Researcher: The target is an anti-anti-sigma factor from Oceanospirillaceae, possibly a single domain of it: MTKVEQKEEGVIAITGDLLFSSIMAVRKELESRLKNVSGQVVLDLAGVARADSSALALWLNCRRLGERQGFELSLRNIPEGMESIADLVGLDHGLA

The starting nanobody, numbered sequentially along its chain, is: QVQLQESGGGLEQAGDSLRLSCAASGLTSSRYYIGWFRQAPGKEREFVAYISWSRGGTYYTNSVKGRFTISRDNAKNTVYLQMNSLKPEDTAVYYCARTELFGAIGNPNLYDYWGQGTQVTVSS

Folding the sequences together gives this model.
Amino acid sequence: MTKVEQKEEGVIAITGDLLFSSIMAVRKELESRLKNVSGQVVLDLAGVARADSSALALWLNCRRLGERQGFELSLRNIPEGMESIADLVGLDHGLA
Amino acid sequence: QVQLQESGGGLEQAGDSLRLSCAASGLTSSRYYIGWFRQAPGKEREFVAYISWSRGGTYYTNSVKGRFTISRDNAKNTVYLQMNSLKPEDTAVYYCARTELFGAIGNPNLYDYWGQGTQVTVSS
């Protein structure tokens, strides 16, 4: 089961899979923890074993939430497969 | 301990080319990103270019696209910034910086190691 937990100030860790089958539950929990957050937030993905394209959708949704709410989201330990897809579509630079 | 050292700055005329180097030492992870930033007198430090060390993906600020090229040499642990068609507005101190964060982009506050800087001056 995929878990979302506060690791330290400004850092949220995800442990488990980021797949289509689990992503909506992860999104709901993550958005709850990001409520009232401002400034810089790091999402630590060291515990993510597998990720598909839904992980990028999660990333984009959280970035849009940050634009509305006033936080900037970055990823620590992005899974290789997730980064590969992000490179192909140009997402690794925040589309700047 | 991570250390970054820029070199290759100098005085050039508009239209000339210049190559900057950023030598890195103490990098213990293969998952990191190197950015070039620049700061002109009286201005904020601004993003220039970015490279993923492990994957080689690159990104550029709009004002340098087509003129500047960032590249890397894994064997020498060195990142290069090739600056062609230099303009007076490229005059600045150029810094290289490192982050382990995907999505840091042009936000200098997300970079944890910085070089000392190298001066580039472009006269008209």
């Amino acid at each position: 089961m995929t878990k979302v937990e506060q690791k330290e100030e400004g850092v949220i860790a995800i442990t488990g899979d980021l797949l289509f089958s689990s992503i909506m539950a992860v999104r709901k929990e993550l958005e709850s923890r990001l409520k009232n957050v401002s400034g810089q937030v790091v999402l630590d993905l060291a515990g993510v074993a597998r990720a598909d394209s839904s992980a990028l959708a999660l990333w984009l949704n959280c970035r849009r939430l940050g634009e509305r709410q006033g936080f900037e989201l970055s990823l620590r330990n992005i899974p290789e497969g997730m980064e590969s897809i992000a490179d192909l579509v140009g997402l690794d630079h925040g589309l700047a | 301990q991570v250390q970054l050292q820029e070199s290759g700055g100098g005085l050039e005329q508009a239209g000339d080319s210049l190559r900057l180097s950023c030598a890195a030492s103490g990098l213990t992870s293969s998952r990191y990103y190197i950015g070039w930033f620049r700061q002109a007198p009286g201005k904020e430090r601004e993003f220039v270019a970015y490279i993923s060390w492990s994957r080689g993906g690159t990104y550029y600020t709009n004002s340098v696209k087509g003129r500047f090229t960032i590249s890397r040499d894994n064997a020498k642990n060195t990142v290069y910034l090739q600056m062609n068609s230099l303009k007076p507005e490229d005059t600045a101190v150029y810094y290289c910086a490192r982050t382990e964060l995907f999505g840091a982009i042009g936000n200098p506050n997300l970079y944890d190691y910085w070089g000392q800087g190298t001066q580039v001056t472009v006269s008209s």

Modeller: All structures and binding outcomes here come from computation, not experiment.

Researcher: What does S52N+Y59F+L101W do to the nanobody?

Modeller: It is predicted to diminish binding sharply. Originally, Ser52 in CDR2 grazes the target's Glu83, Tyr59 rests against its His93, and Leu101 in CDR3 lies across its strand residues Val42, Ser74 and Arg76. Tryptophan may be too bulky there, but the variant has no reliable bound structure to check. The starting design remains the parent.

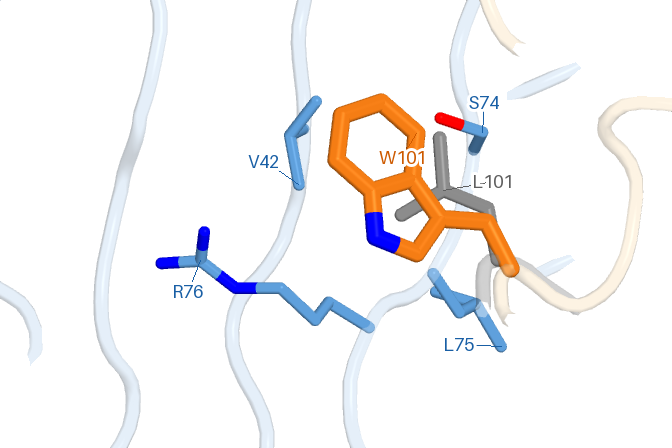
L101W near target Val42, Ser74 and Arg76, with the old side chain gray, the new one orange and target residues blue. The close-ups each come from a single predicted structure, whose polar contacts are dashed; the text follows the consensus of the predictions, so the two can differ.

Researcher: What about S52G+G103Y?

Modeller: This variant is predicted to diminish binding and is dropped. Gly103 in CDR3 only skims the target, whereas Tyr103 meets its Trp59 and hydrogen-bonds to Arg63 and the Gly94 backbone. However, Gly52 makes no lasting contact, and the nanobody's Arg55 loses its salt bridge to target Glu80 and its packing against Glu83 and Ser84. Those losses may outweigh the gains.

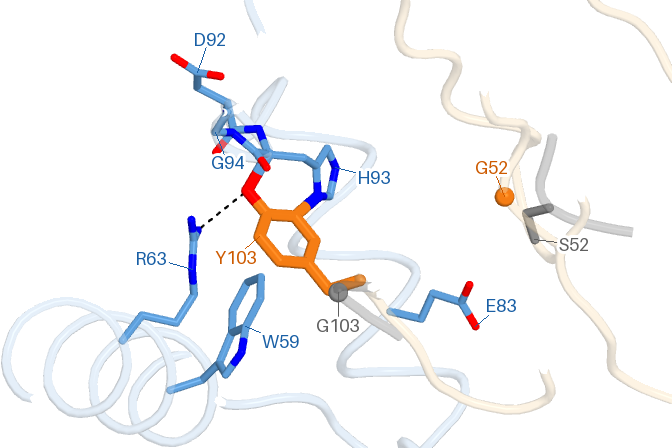
G103Y and S52G with target Trp59, Arg63, Glu83 and Gly94.

Researcher: And R31N+F102A?

Modeller: Predicted binding diminishes steeply, with no dependable complex. Arg31 in CDR1 normally pairs with the target's Glu83, leans on Ile78 and hydrogen-bonds to its backbone. Phe102 in CDR3 sits among target Trp59, Leu75, Ile78, Glu83 and Ala86, with a backbone hydrogen bond to Leu75. Asparagine lacks the charge and alanine leaves that largely hydrophobic pocket unfilled, so either could be responsible.

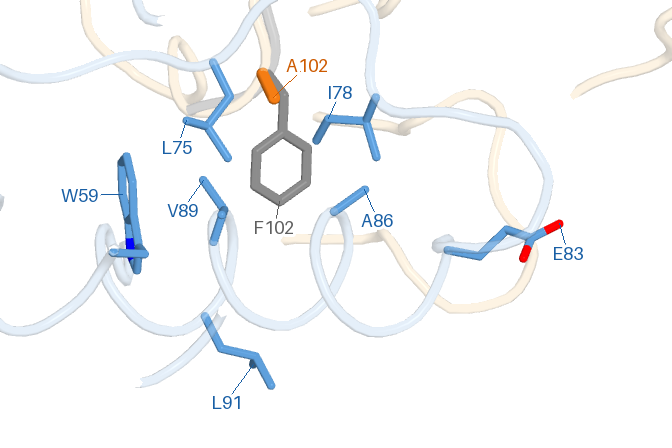
F102A among target Trp59, Leu75, Ile78 and Ala86.

Researcher: How does F102W+I105L fare?

Modeller: It is predicted to boost binding and becomes the parent. Trp102 keeps the phenylalanine's contacts, including the backbone bond, and also reaches the target's His93. Leu105 in CDR3 touches His93 just as isoleucine does. A better-filled pocket is the likelier explanation, though the substitutions come together.

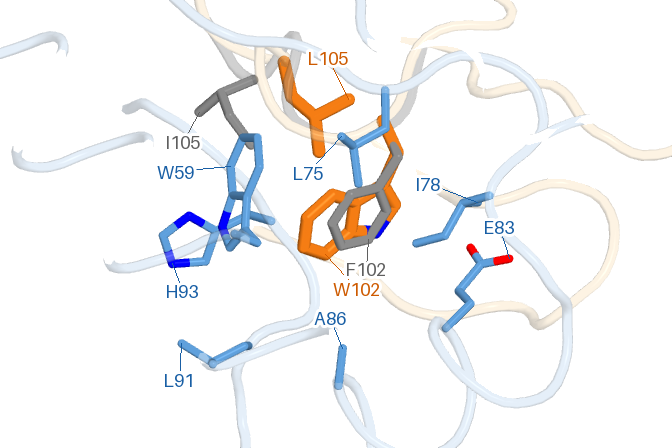
F102W and I105L with target Trp59, Leu75, Ile78 and His93.

Researcher: What happens with R31S+Y59L+G103D?

Modeller: Binding is predicted to diminish greatly, and no convincing complex emerges. Ser31 cannot form arginine's salt bridge, Leu59 removes the ring lying against target His93, and Asp103 puts a charge near the target's hydrophobic Trp59 and Leu95. Their effects cannot be separated.

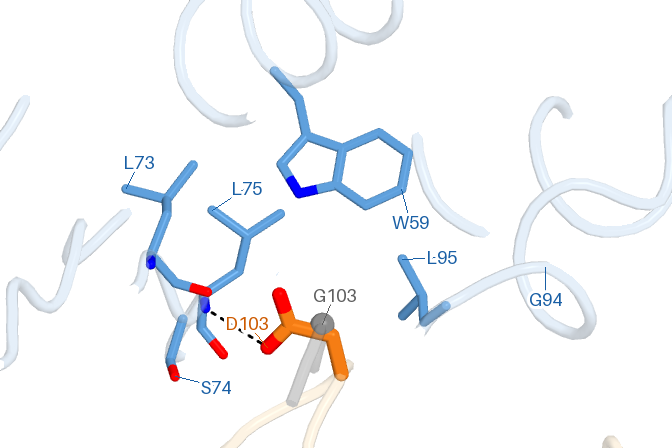
G103D near target Trp59, Gly94 and Leu95.

Researcher: Suppose we make L101G+W102F+L105P.

Modeller: That is predicted to diminish binding severely, leaving the docking uncertain. Phe102 is compatible with the starting complex, so suspicion falls more on the other substitutions. Gly101 gives up the side chain covering the target's strands, and Pro105, replacing a leucine against target His93, may distort CDR3.

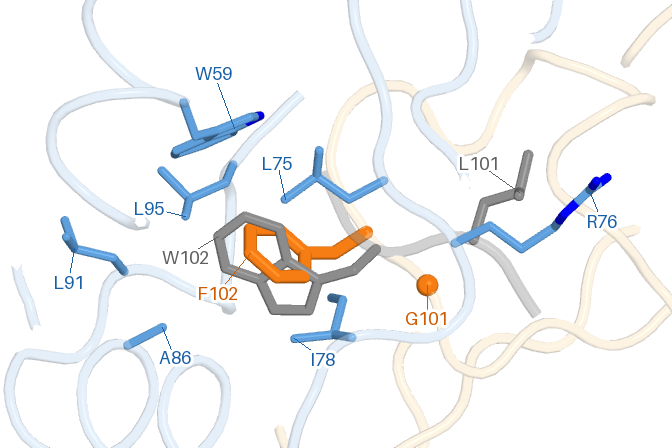
W102F and L101G with target Trp59, Leu75, Arg76 and Ile78.

Researcher: What does R31L+L101W give?

Modeller: A large predicted loss of binding, without a trustworthy bound structure. Leu31 could offer packing to the target's Ile78, but no charge for Glu83. Trp101 again appears in a poorly scoring variant, which fits a size limit beside target Val42 without proving one.

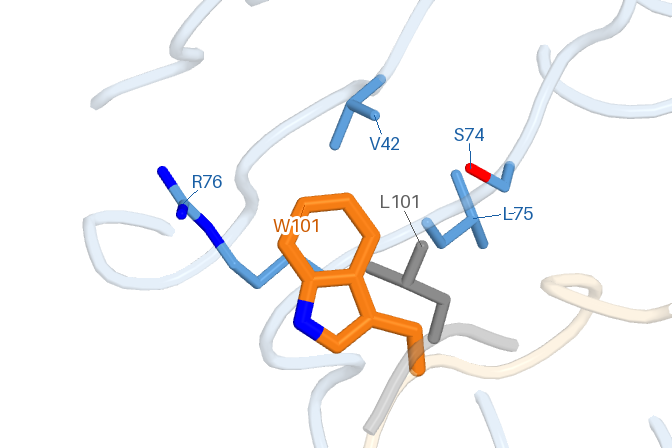
L101W beside target Val42, Ser74 and Arg76.

Researcher: How about R55N+T58R, both in CDR2?

Modeller: The pair is predicted to diminish binding, so the parent stays. Arg55 lies along the target's Glu83 and Ser84, hydrogen-bonds to Ser84 and forms a salt bridge with Asp87. Asn55 keeps only a hydrogen bond to Asp87. Position 58 makes no lasting contact either way, so losing a long, positive side chain beside this acidic helix probably explains the result.

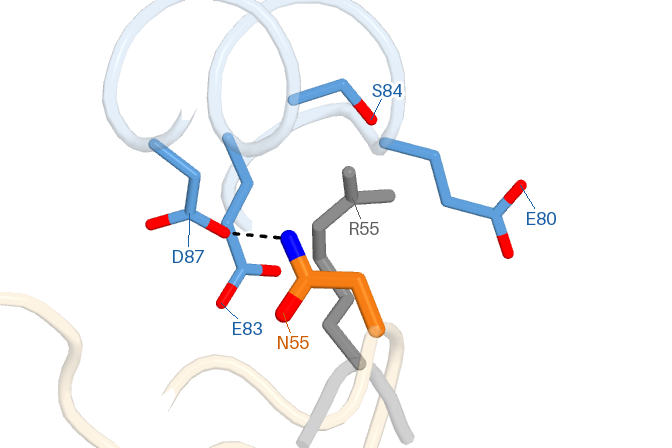
R55N with target Glu83, Ser84 and Asp87.

Researcher: And R31H+G103R?

Modeller: Here binding is predicted to diminish sharply. His31 merely brushes the target's Ile78, losing both the hydrogen bond and the Glu83 salt bridge. Arg103 gains packing against target Trp59 and His93 and hydrogen bonds to Asp92 and His93, but brings its positive charge close to Arg63. Repulsion and the weakened CDR1 contact could both contribute.

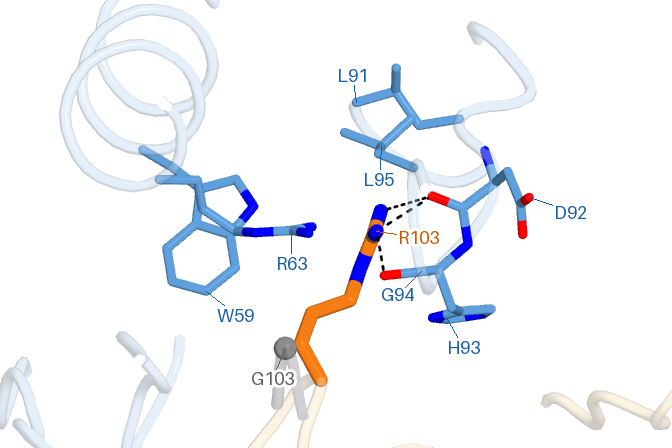
G103R with target Trp59, Arg63, Asp92 and His93.

Researcher: What comes of L101E+W102H?

Modeller: They are predicted to diminish binding heavily, and the nanobody cannot be placed with confidence. Glu101 could in principle pair with the target's Arg76, but sacrifices a hydrophobic partner for Val42. His102 is smaller and more polar than tryptophan, probably a poor match for the pocket at target Leu75 and Ile78.

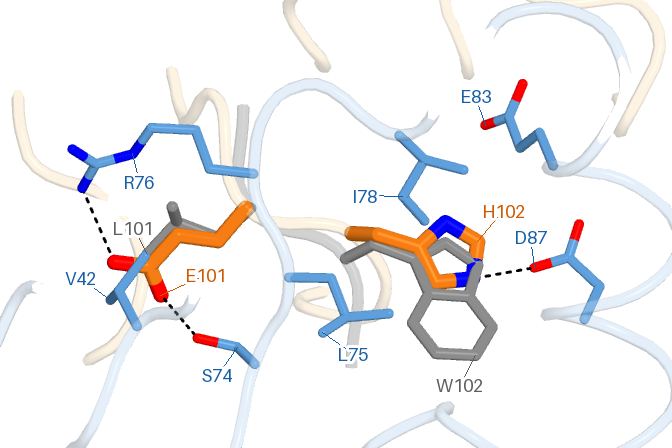
W102H and L101E with target Val42, Leu75, Arg76 and Ile78.

Researcher: What about S52N+A104Y+G106R?

Modeller: This combination is predicted to boost binding and is carried forward. Asn52 turns a glancing contact with the target's Glu83 into a hydrogen bond. In CDR3, Ala104 hardly reaches the target, while Tyr104 spreads over its Trp59, Arg63, Glu72, Leu73 and Ser74. Arg106 just grazes target Gly94 and Ala96, where glycine has no stable contact. These gains apparently outweigh the lost packing of nanobody Tyr50 against His93 and Leu110 against Gln40.

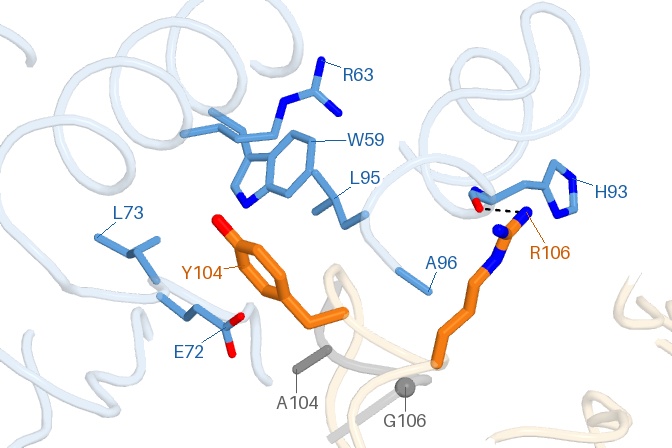
A104Y and G106R with target Trp59, Arg63, Glu72, Leu73 and Ala96.

Researcher: What if we revert with W102F+Y104A+R106G?

Modeller: The reversions are predicted to diminish binding and are not kept. Phe102 still occupies the pocket, but Ala104 trades broad packing for a faint touch on the target's Ser74, and Gly106 loses arginine's marginal contact. Extra packing from nanobody Tyr50, Arg55 and Tyr59 does not compensate. Losing Tyr104 looks the likeliest cause.

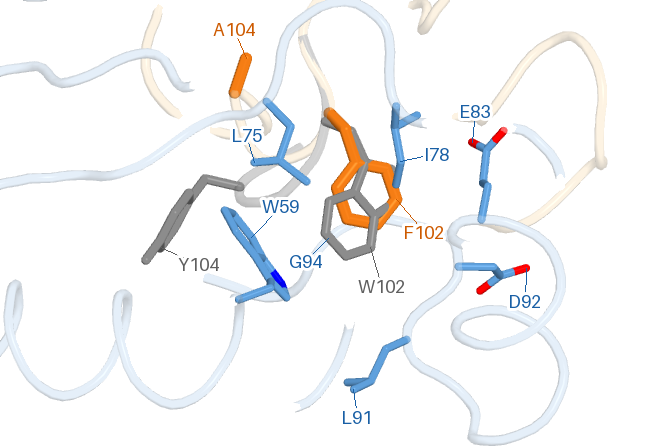
W102F and Y104A with target Trp59, Leu75 and Ile78.

Researcher: How does Y32G+L110T compare?

Modeller: It is predicted to boost binding and takes over as the parent. Position 32 in CDR1 has no persistent target contact before or after, and Thr110 in CDR3, like leucine, only skims the target's Gln40 and Ser74. The backbone of nanobody Gly103 does gain a hydrogen bond to Ser74. The loops may settle differently, but contacts at the substituted positions do not explain the gain.

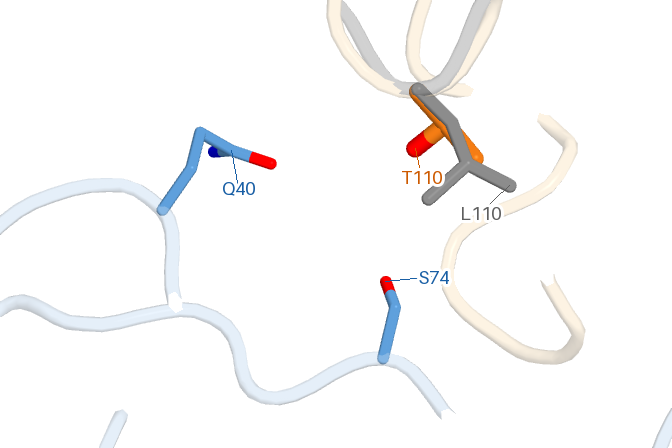
L110T near target Gln40 and Ser74.

Researcher: And N52S+L105N+R106Q?

Modeller: Predicted binding is essentially unchanged, and the parent stands. Ser52 loses the hydrogen bond to the target's Glu83, and Asn105 loses leucine's current contact with Ala96. Gln106 rests against target Gly94, whose backbone arginine hydrogen-bonds in the parent. Meanwhile, nanobody Arg55 gains a hydrogen bond to Ser84 and Trp102 touches Glu83. These positions seem tolerant, which points toward Tyr104 as the main contributor to the earlier triple substitution.

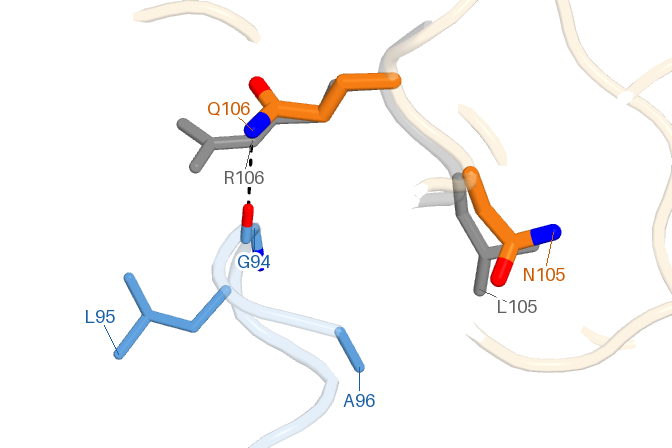
R106Q and L105N with target Gly94, Leu95 and Ala96.

Researcher: What does W102A+Y104P+R106P do?

Modeller: It is predicted to diminish binding drastically, with no credible complex. It removes the pocket-filling tryptophan, the tyrosine against the target's Trp59, Glu72 and Leu73, and the arginine bonded to Gly94. The prolines may also force CDR3 out of shape.

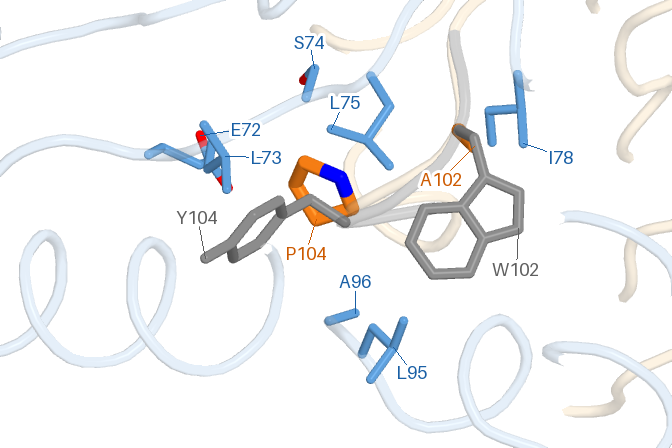
W102A and Y104P with target Glu72, Leu73, Leu75 and Ile78.

Researcher: What about R31H+G103F?

Modeller: Binding is predicted to diminish markedly, and the bound arrangement is unresolved. His31 is shorter than arginine and mostly neutral, a weak partner for the target's Glu83. Phe103 adds bulk where the glycine backbone bonds to target Ser74, and might crowd the loop.

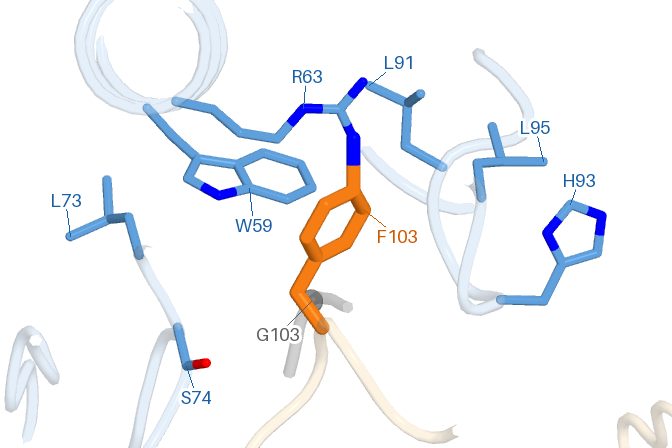
G103F near target Trp59, Leu73 and Ser74.

Researcher: And G103H+L105Y?

Modeller: This is predicted to diminish binding greatly. His103 meets the target's Trp59 but loses the backbone bond to Ser74, and nanobody Tyr104 loses its own contact with Trp59. Tyr105 gives up target Ala96 and scarcely reaches Asp92. With Arg31 intact this time, the result strengthens the inference that a side chain at 103 disturbs neighbouring contacts, although Tyr105 may share the blame.

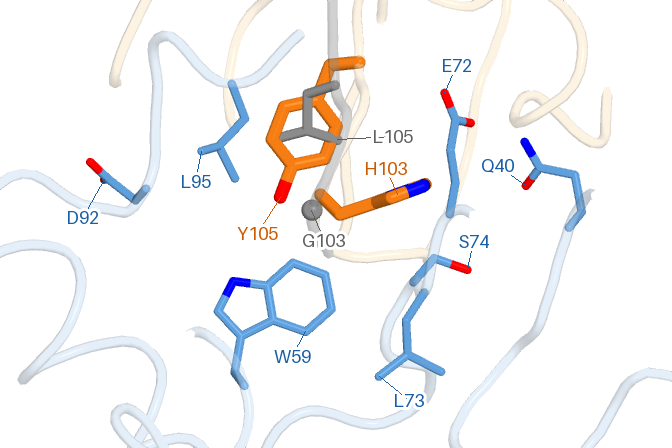
G103H and L105Y with target Trp59, Ser74 and Asp92.

Researcher: How does Y104K+R106K fare?

Modeller: Predicted binding diminishes steeply. Lys104 abandons the target's Trp59, Glu72 and Leu73 and lies against Arg63, itself positive. Lys106 touches target Ala96 instead of bonding to Gly94. Since a variant with Gln106 holds level, the missing aromatic ring at 104 is the more probable cause.

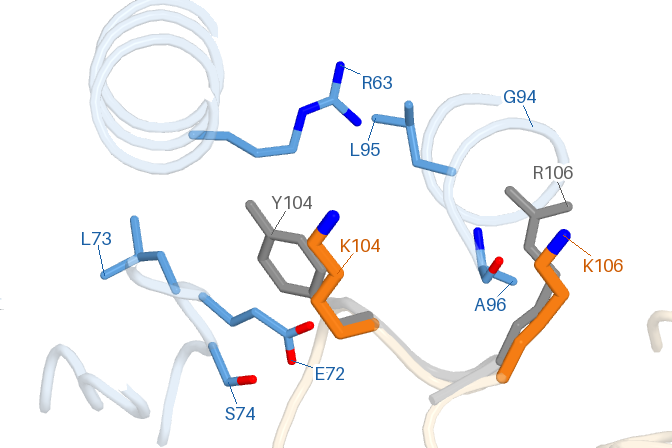
Y104K and R106K with target Arg63, Glu72, Leu73, Gly94 and Ala96.

Researcher: What happens with R55N+L101M?

Modeller: It is predicted to diminish binding, so the parent is retained. Asn55 again replaces helix packing and the salt bridge to the target's Asp87 with just a hydrogen bond. Met101 keeps target Val42 and Arg76 but loses Ser74, as does the backbone of nanobody Gly103. Tyr104 gains contact with target Ala96, apparently too little to compensate.

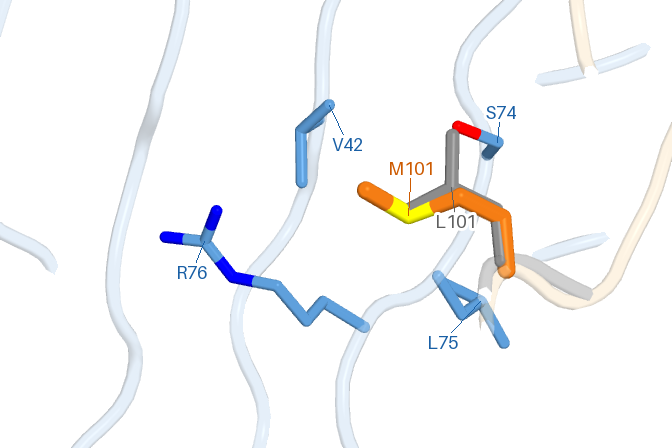
L101M with target Val42, Ser74 and Arg76.

Researcher: Which design comes out best overall?

Modeller: The one carrying Y32G+S52N+F102W+A104Y+I105L+G106R+L110T, which has a confidently modelled interface and is predicted to bind far better than the start: QVQLQESGGGLEQAGDSLRLSCAASGLTSSRGYIGWFRQAPGKEREFVAYINWSRGGTYYTNSVKGRFTISRDNAKNTVYLQMNSLKPEDTAVYYCARTELWGYLRNPNTYDYWGQGTQVTVSS

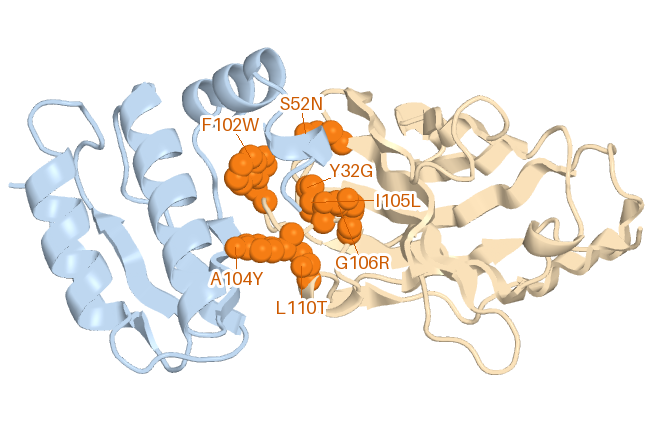
The final complex, with the target pale blue, the nanobody pale orange and side chains that differ from the start as orange spheres.

Researcher: So what does this target want from a binder?

Modeller: The predictions favor a CDR3 that fills the hydrophobic pocket and follows the neighbouring strands. That means a large aromatic at 102, preferably tryptophan, among target Trp59, Leu75, Ile78 and Ala86, with its backbone bonded to Leu75. Beside it, they favor leucine at 101 over target Val42, Ser74 and Arg76, glycine at 103 bonded to Ser74, and tyrosine at 104 against Trp59, Glu72 and Leu73.

They also favor long, positive side chains facing the acidic helix: nanobody Arg31 for target Glu83, and Arg55 for Asp87. Positions 52, 105 and 106 appear more forgiving, and the smaller residues at 32 and 110 are favored together, perhaps indirectly.

The changes to avoid are losing either of those arginines, putting small or polar residues at 102, using tryptophan, glycine or glutamate at 101, adding a side chain at 103, placing positive charge near target Arg63, and introducing prolines into this stretch of CDR3. Every variant combines substitutions, so each of these preferences remains an inference.